# Redesigning a minibinder against Cmr5

Target sequence: MGDRLNNKKIIKTQKAFLMVKNFIERLYKNDFDNNIDDRENKGDNKENKRRKRLEKFKSYSVKMPTMIKVNGLINALAFIKGKNDEVHQYIYDSINDYYIEKFNPMADDIIKDILSNDGKIGDNHMEYQRVVTAEILSYLVWIKRFAVSEVNDLIENES

Starting binder sequence: EDFDDILSDDDKKVFKKLMKELKKLLENPNPKNFKEIEFILAALDDFFGKNFGNGDAIEFFFDFL

Modelled complex:
């Protein structure tokens, strides 16, 4: 019976949808504007600032799966973790939370947990990274689909 | 929208329709709707496989890079 596999796909898809919806809800409540003030937004009104962040979220969400496929999971994660902008940080935190829930509820950080497992399982550490990478990619593909759909709906049909 | 530029007008309508239904069902999850969600997920997988090749079509989303 395929019900268990289908439930896992639905749950993953729902988590991706909620991740995208939560970003948009935070953005419209101005939760991101109490922190880091990017000079790129200097002179913009609230609507233009919000549009730029929506476009960044869509763009980064679209790029994440390829970045992982080309550079590997750890390198891609380290890159976005090193960025000092709220959009990359939100994406990193979402990936991290998904990893912790699915693979190791005792972990604090996906990068540290994966690296600490290199010696624990002996010959299976490459297989573990491969499995995690495939799962994170699958999750990010749905985030990409929802980000494109939601952001396009919001920027929306001036035409 | 680079994604929108790749798709024909008919394909854009199909994508928008499938995503609209999926988002509606996911906002109010109900066990009775799980089969409908499953069919929409399969339809999206078929849509991307048919129009872009390779199962999950992830490569086509990044053709703009």
């Amino acid at each position: 019976m395929g019900d268990r596999l289908n439930n896992k796909k639905i749950i993953k898809t729902q988590k991706a949808f909620l991740m995208v919806k939560n970003f948009i809800e935070r953005l419209y409540k101005n939760d991101f504007d109490n922190n880091i003030d990017d000079r790129e937004n200097k002179g913009d009104n609230k609507e233009n600032k919000r549009r730029k962040r929506l476009e960044k979220f869509k763009s980064y969400s679209v790029k994440m799966p390829t970045m992982i496929k080309v550079n590997g999971l750890i390198n891609a994660l380290a890159f976005i973790k090193g960025k000092n902008d709220e959009v990359h940080q939100y994406i990193y935190d979402s990936i991290n939370d998904y990893y912790i829930e699915k693979f190791n509820p005792m972990a604090d950080d996906i990068i540290k947990d994966i690296l600490s497992n290199d010696g624990k399982i002996g010959d299976n550490h490459m297989e573990y990274q491969r499995v995690v990478t495939a799962e994170i990619l699958s999750y990010l593909v749905w985030i990409k689909r929802f980000a494109v759909s939601e952001v396009n709906d919001l920027i929306e049909n001036e035409s | 929208e680079d994604f929108d530029d790749i798709l024909s007008d008919d394909d854009k309508k199909v994508f928008k329709k499938l995503m609209k239904e999926l988002k509606k069902l996911l906002e109010n999850p109900n066990p009775k709707n799980f089969k409908e969600i499953e069919f929409i997920l399969a339809a999206l997988d078929d849509f991307f496989g048919k129009n872009f090749g390779n199962g999950d079509a992830i490569e086509f989303f990044f053709d703009f890079l």

The target is Cmr5, a CRISPR type III-B/RAMP module-associated protein from Eubacteriales, or possibly one domain of it. The site is helical, taking in target residues from N6 to K21, K58 to V70 and V141 to E156. Every structure and outcome here is a computer prediction, untested by experiment.

All mutations are in the 65-residue binder. Each trial is compared with the working design, the best so far. At first this is the starting binder, which the modelling cannot place reliably on the target.

## Trial 1: E27D

Q: E27D shortens an acidic side chain in helix 1, whose contacts are unknown. Does it compromise predicted recognition of the target?

A: No, predicted recognition is essentially unaffected. The placement stays uncertain, and E27 remains.

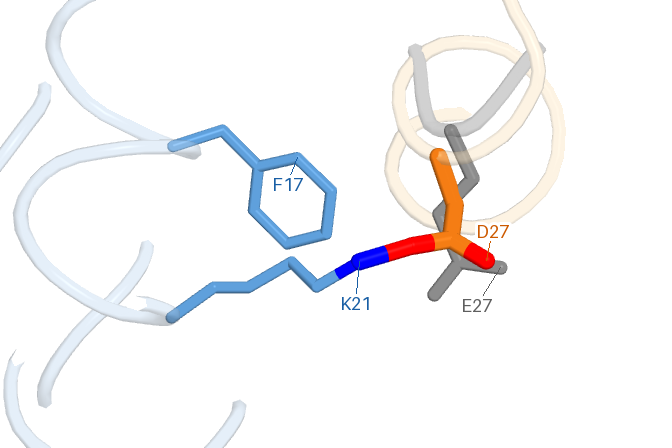
E27D near target F17 and K21, with the old side chain gray, the new one orange and target residues blue. Throughout, dashed lines are the polar contacts of just the one model drawn; some don't hold up in repeat predictions, and the text doesn't count them.

## Trial 2: M19Q and L22Y

Q: M19Q and L22Y add polar groups at hydrophobic helix 1 positions, neither with known contacts. Which is predicted to bind more tightly, the variant or the working design?

A: The working design, which stays. Neither settles on the target, so contacts cannot explain the difference.

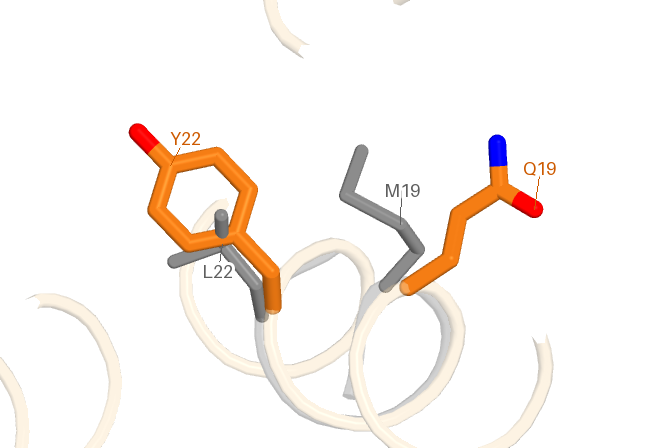
M19Q and L22Y, with the old binder overlaid on the new pose and no target residue close enough to draw.

## Trial 3: M19V and F62L

Q: M19V in helix 1 and F62L in helix 3 shrink hydrophobic side chains whose partners are unknown. Is predicted binding enhanced?

A: No, it is diminished, and both are dropped. There is still no dependable pose to show why.

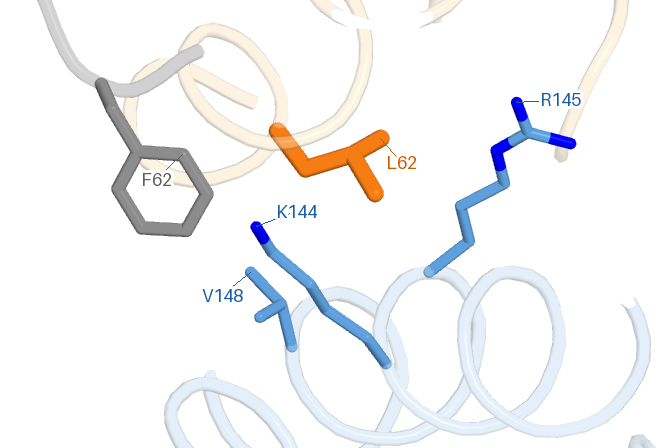
F62L near target K144, R145 and V148, with the old binder overlaid on the new pose.

## Trial 4: I37L and E38K

Q: In helix 2, again without known contacts, I37L moves a branch and E38K reverses a charge. Plainly put, does the pair help or harm predicted binding?

A: Neither, really. The binder's position remains unresolved, and the working design stands.

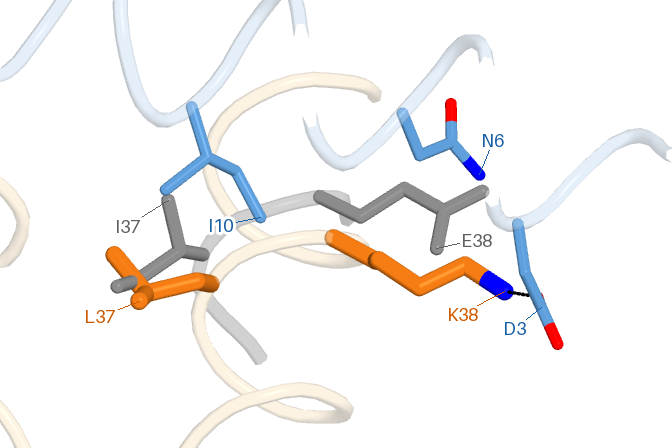
I37L and E38K near target D3, N6 and I10.

## Trial 5: F62L and L65V

Q: F62L returns, now with L65V at the chain's end. Neither old residue has established contacts. Is predicted recognition compromised?

A: No, it improves, and both mutations are kept. A credible pose emerges, yet L62 has no consistent target contact and V65 only grazes target V62. The smaller side chains may let the binder settle, but the contacts do not explain the gain.

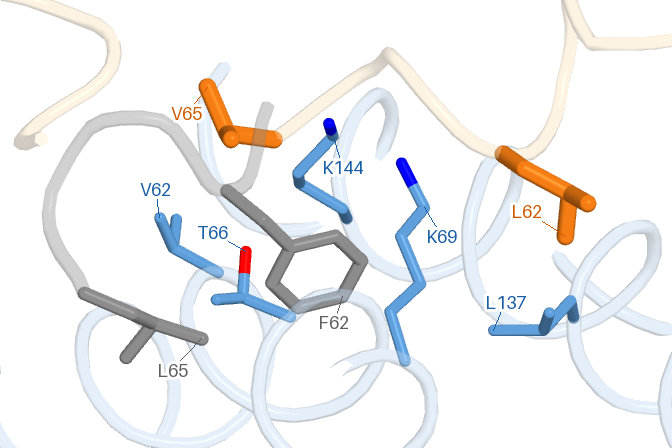
F62L and L65V near target V62, T66, K69, L137 and K144, with the old binder overlaid on the new pose.

## Trial 6: L41I

Q: L41, in helix 2, rests against target K9, I10, T13 and W142. Compare L41I with the working design: which is predicted to bind more tightly?

A: The L41I variant, which becomes the working design. I41 lies against target I10, T13 and W142 but leaves K9, and binder D4 loses its hydrogen bond to target N152. Isoleucine branches closer to the backbone, which may suit this largely hydrophobic patch.

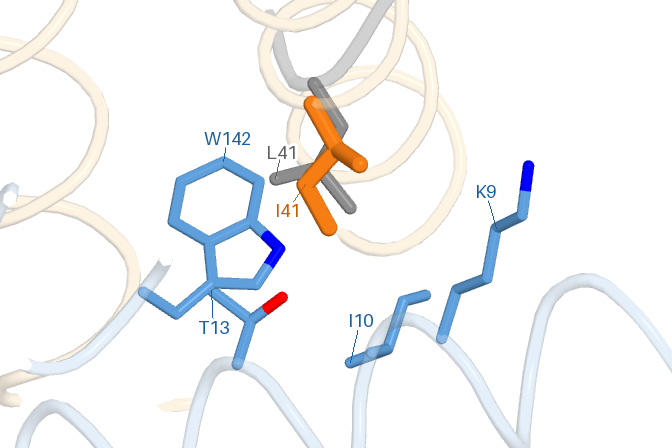
L41I among target K9, I10, T13 and W142.

## Trial 7: E59Y

Q: E59, in helix 3, forms a salt bridge with target K69. Does E59Y enhance predicted binding?

A: No, it is essentially unaltered, so E59 stays. Y59 finds no lasting partner, but the pose shifts: binder D4 regains target N152, and binder F15 meets target R145. Either these compensate or the salt bridge contributes little.

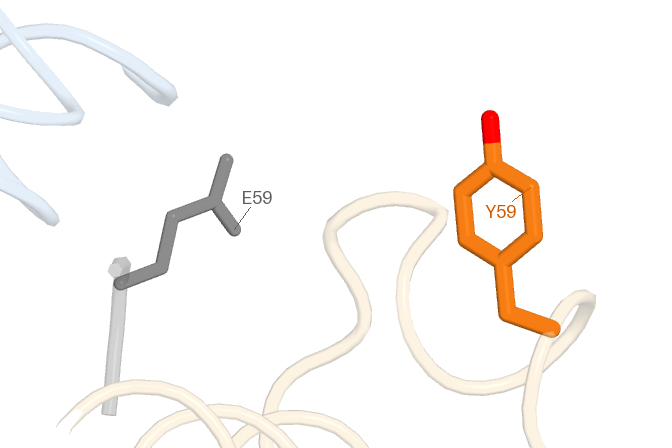
E59Y, with the old binder overlaid on the new pose and no target residue within drawing range.

## Trial 8: P29L and V65H

Q: Loop residue P29 brushes target Q14, and V65 now brushes target N152. Do P29L and V65H help or harm predicted binding?

A: They help, and both carry forward. L29 only skims target I10 and Q14, and H65 makes no steady contact. The binder shifts, however: D4 hydrogen-bonds to target N152, the L26 backbone does so to target Q14, and F34 reaches target N7. The gain may come from this reseating, though neither mutation can be credited alone.

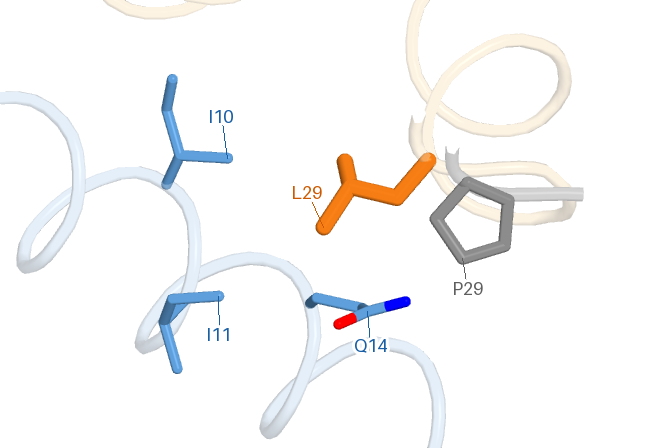
P29L near target I10, I11 and Q14.

## Trial 9: F3Y

Q: F3, in the opening loop, lies against target K144 and V148. Does F3Y compromise predicted recognition?

A: No, it is much the same, and F3 stays. Y3 keeps those partners and adds target R145. The ring probably does the work, with the hydroxyl merely tolerated.

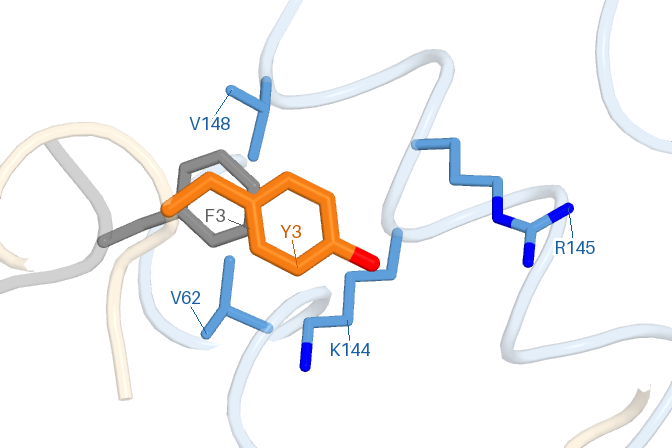
F3Y near target V62, K144, R145 and V148.

## Trial 10: F34V and E38Y

Q: In helix 2, F34 touches target N7 and I10, while E38 touches target N6 and I10 and hydrogen-bonds to N6. Which is predicted to bind more tightly, the F34V/E38Y variant or the working design?

A: The working design, so both are dropped. V34 retains only target I10, and Y38 only packing against target N6. Binder L26 also loses target T13 and its backbone hydrogen bond to target Q14. Poorer coverage of this target helix is a plausible cause.

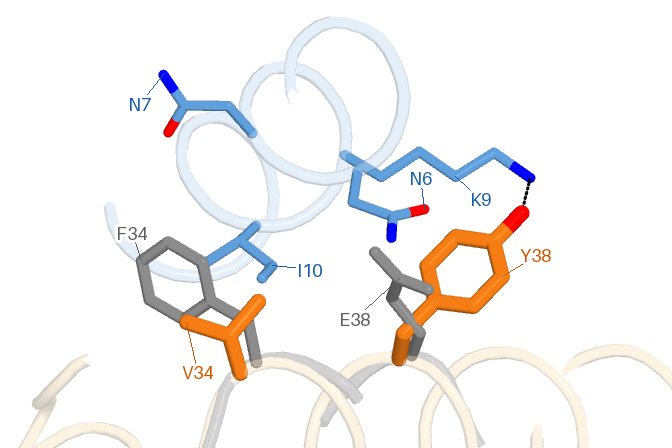
F34V and E38Y near target N6, N7, K9 and I10.

## Trial 11: D56N and A57V

Q: In helix 3, D56 just reaches target K69, and A57 has no regular partner. Do D56N and A57V enhance predicted binding?

A: No, it is about the same, and neither is kept. Neither new residue engages the target consistently, and binder D4 loses its hydrogen bond to target N152. Both positions seem peripheral.

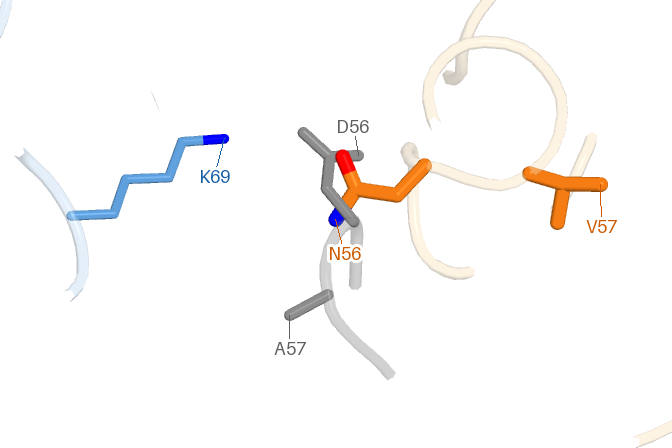
D56N and A57V near target K69, with the old binder overlaid on the new pose.

## Trial 12: M19Y and I37F

Q: M19 nestles against target R145, F146 and S149, and I37 against target I10. Do M19Y and I37F help or harm predicted binding?

A: They harm it severely and are discarded. The binder no longer has a reliable pose. Rigid rings may not fit where aliphatic chains did, though either mutation could be responsible.

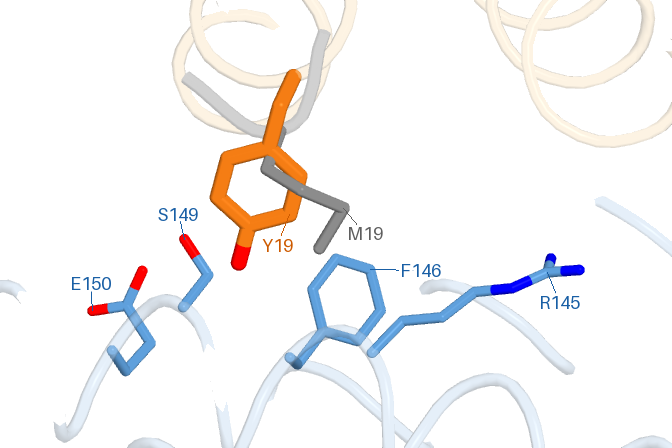
M19Y near target R145, F146, S149 and E150.

## Trial 13: I41W

Q: I41 currently contacts target K9, I10, T13 and W142. Does I41W compromise predicted recognition?

A: Yes, badly, so I41 stays. W41 still touches target K9, I10 and W142 but loses T13, while binder L62 picks up target A134. The bulky indole probably disturbs a fit better suited to a compact side chain.

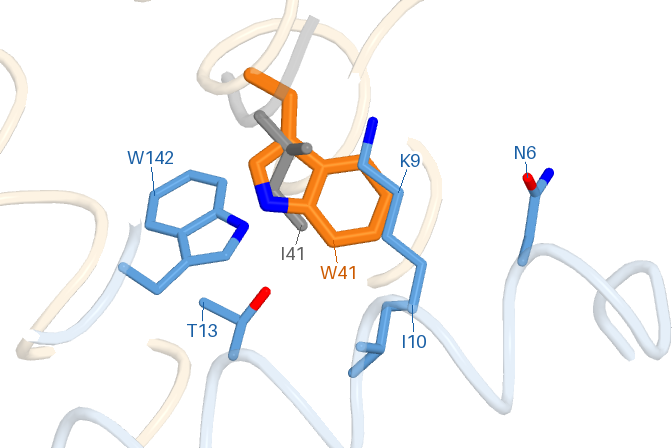
I41W among target N6, K9, I10, T13 and W142.

## Trial 14: E38L and F48E

Q: In helix 2, E38 touches target N6 and I10, hydrogen-bonding to N6, and F48 leans on target R145. Which is predicted to bind more tightly, the E38L/F48E variant or the working design?

A: The variant, and both mutations are adopted. L38 lies along target N6, K9 and I10, and E48 forms salt bridges with target K144 and R145. Binder F15 loses target S149, binder I41 loses target T13, and the binder's L26 backbone releases target Q14. Matching leucine to nonpolar surface and glutamate to positive charge probably outweighs these losses, although their separate shares are unknown.

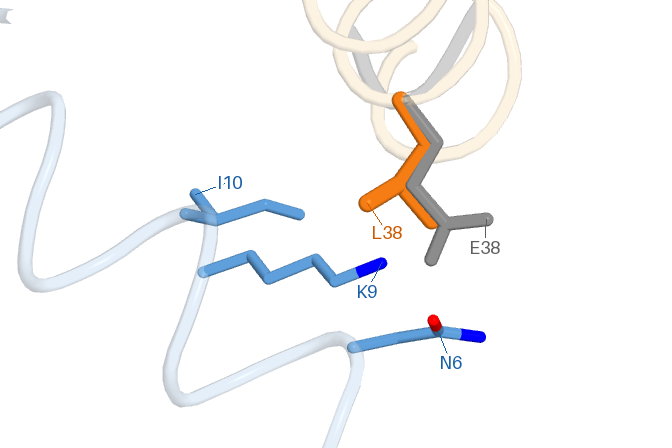
E38L near target N6, K9 and I10.

## Trial 15: K16P and I41T

Q: K16, in helix 1, forms a salt bridge with target E156, and I41 rests on target W142. Do K16P and I41T enhance predicted binding?

A: No, it is diminished, and both are dropped. P16 loses the salt bridge, while T41 still touches target W142. The pose shifts, and binder F3 leaves target V62, K144 and V148. Proline may distort the helix, and threonine offers less hydrophobic surface, so either could contribute.

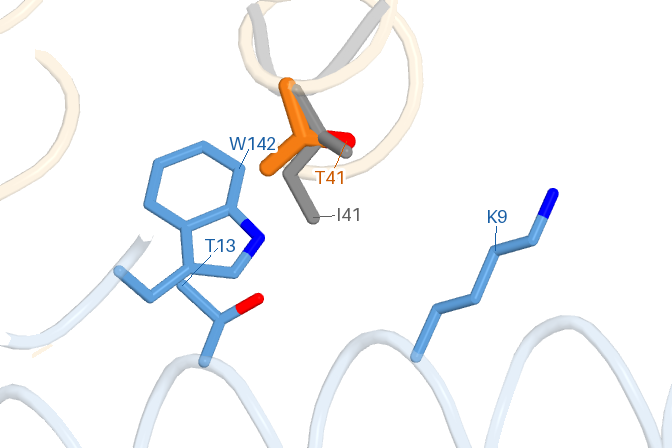
I41T near target K9, T13 and W142.

## Trial 16: F15Y and E59D

Q: F15, in helix 1, sits against target R145 and V148, while E59 now has no stable partner. Do F15Y and E59D help or harm predicted binding?

A: They harm it, and neither is kept. Y15 only grazes target R145, D59 stays unengaged, and binder F3 loses target V62, K144 and V148. Binder L26, L29 and I41 gain contacts with target Q14, I10 and T13, respectively, apparently too little to compensate. The added hydroxyl may fit poorly, but its effect is not isolated.

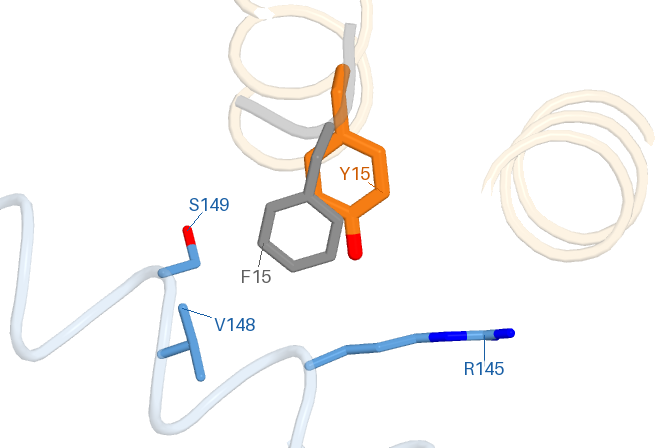
F15Y near target R145, V148 and S149.

## Trial 17: D45G and E59D

Q: D45, in helix 2, forms a salt bridge with target R145, and E59 has no consistent contact. Do D45G and E59D compromise predicted recognition?

A: Yes, severely, and both are dropped. G45 offers the target no steady contact, and as the pose shifts, binder F3 and E48 both lose target K144. D59 does gain a salt bridge with target K69. D45G is the likelier cause, since glycine removes the charge and tends to weaken helices, but it is not tested alone.

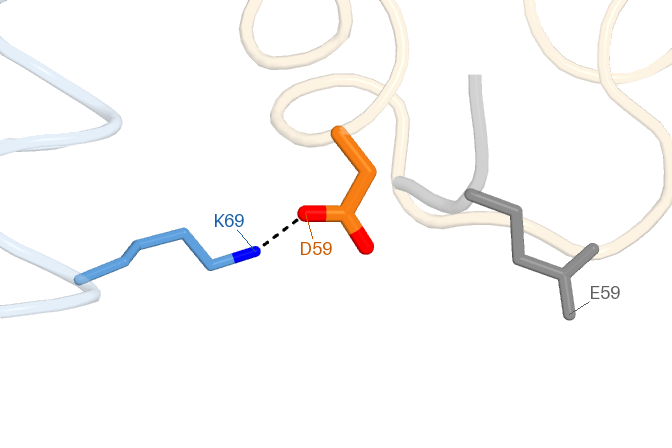
E59D near target K69, with the old binder overlaid on the new pose.

## The final design

The best design comes from trial 14 and carries P29L, E38L, L41I, F48E, F62L and L65H. It is predicted to bind far better than the start, with a confidently modelled interface.

Final sequence: EDFDDILSDDDKKVFKKLMKELKKLLENLNPKNFKEILFIIAALDDFEGKNFGNGDAIEFFLDFH

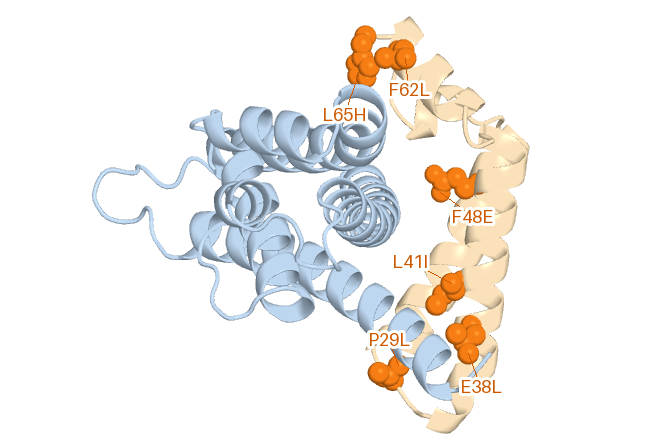
The final complex, with the target pale blue, the binder pale orange and side chains that differ from the start as orange spheres.

## What this target wants

The predictions favor hydrophobic coverage of target I10, T13, F17, W142 and F146, supplied by binder M19, L22, L26, F34, I37, L38, I41 and L44. Position 41 has the most direct evidence: isoleucine beats leucine, and tryptophan does much worse than isoleucine. Binder F3 and F15 cover target V148, with tyrosine tolerated at 3. Binder I58, F61 and L62 extend the packing to target V62, T66, K69 and V70.

The modelled interface also favors complementary charges. Binder D45 and E48 meet target R145, with E48 also reaching target K144, and binder D4 meets target K58. Binder K16 pairs with target E156, and binder K23 with target E150 and D153. The positions of binder D4 and K23 are never varied, so their importance is inferred from structure alone.

The predictions argue against great bulk at binder position 41. More tentatively, since these mutations come in pairs, they discourage rings at 19 and 37, shrinking F34, a hydroxyl at 15, proline at 16 and glycine at 45.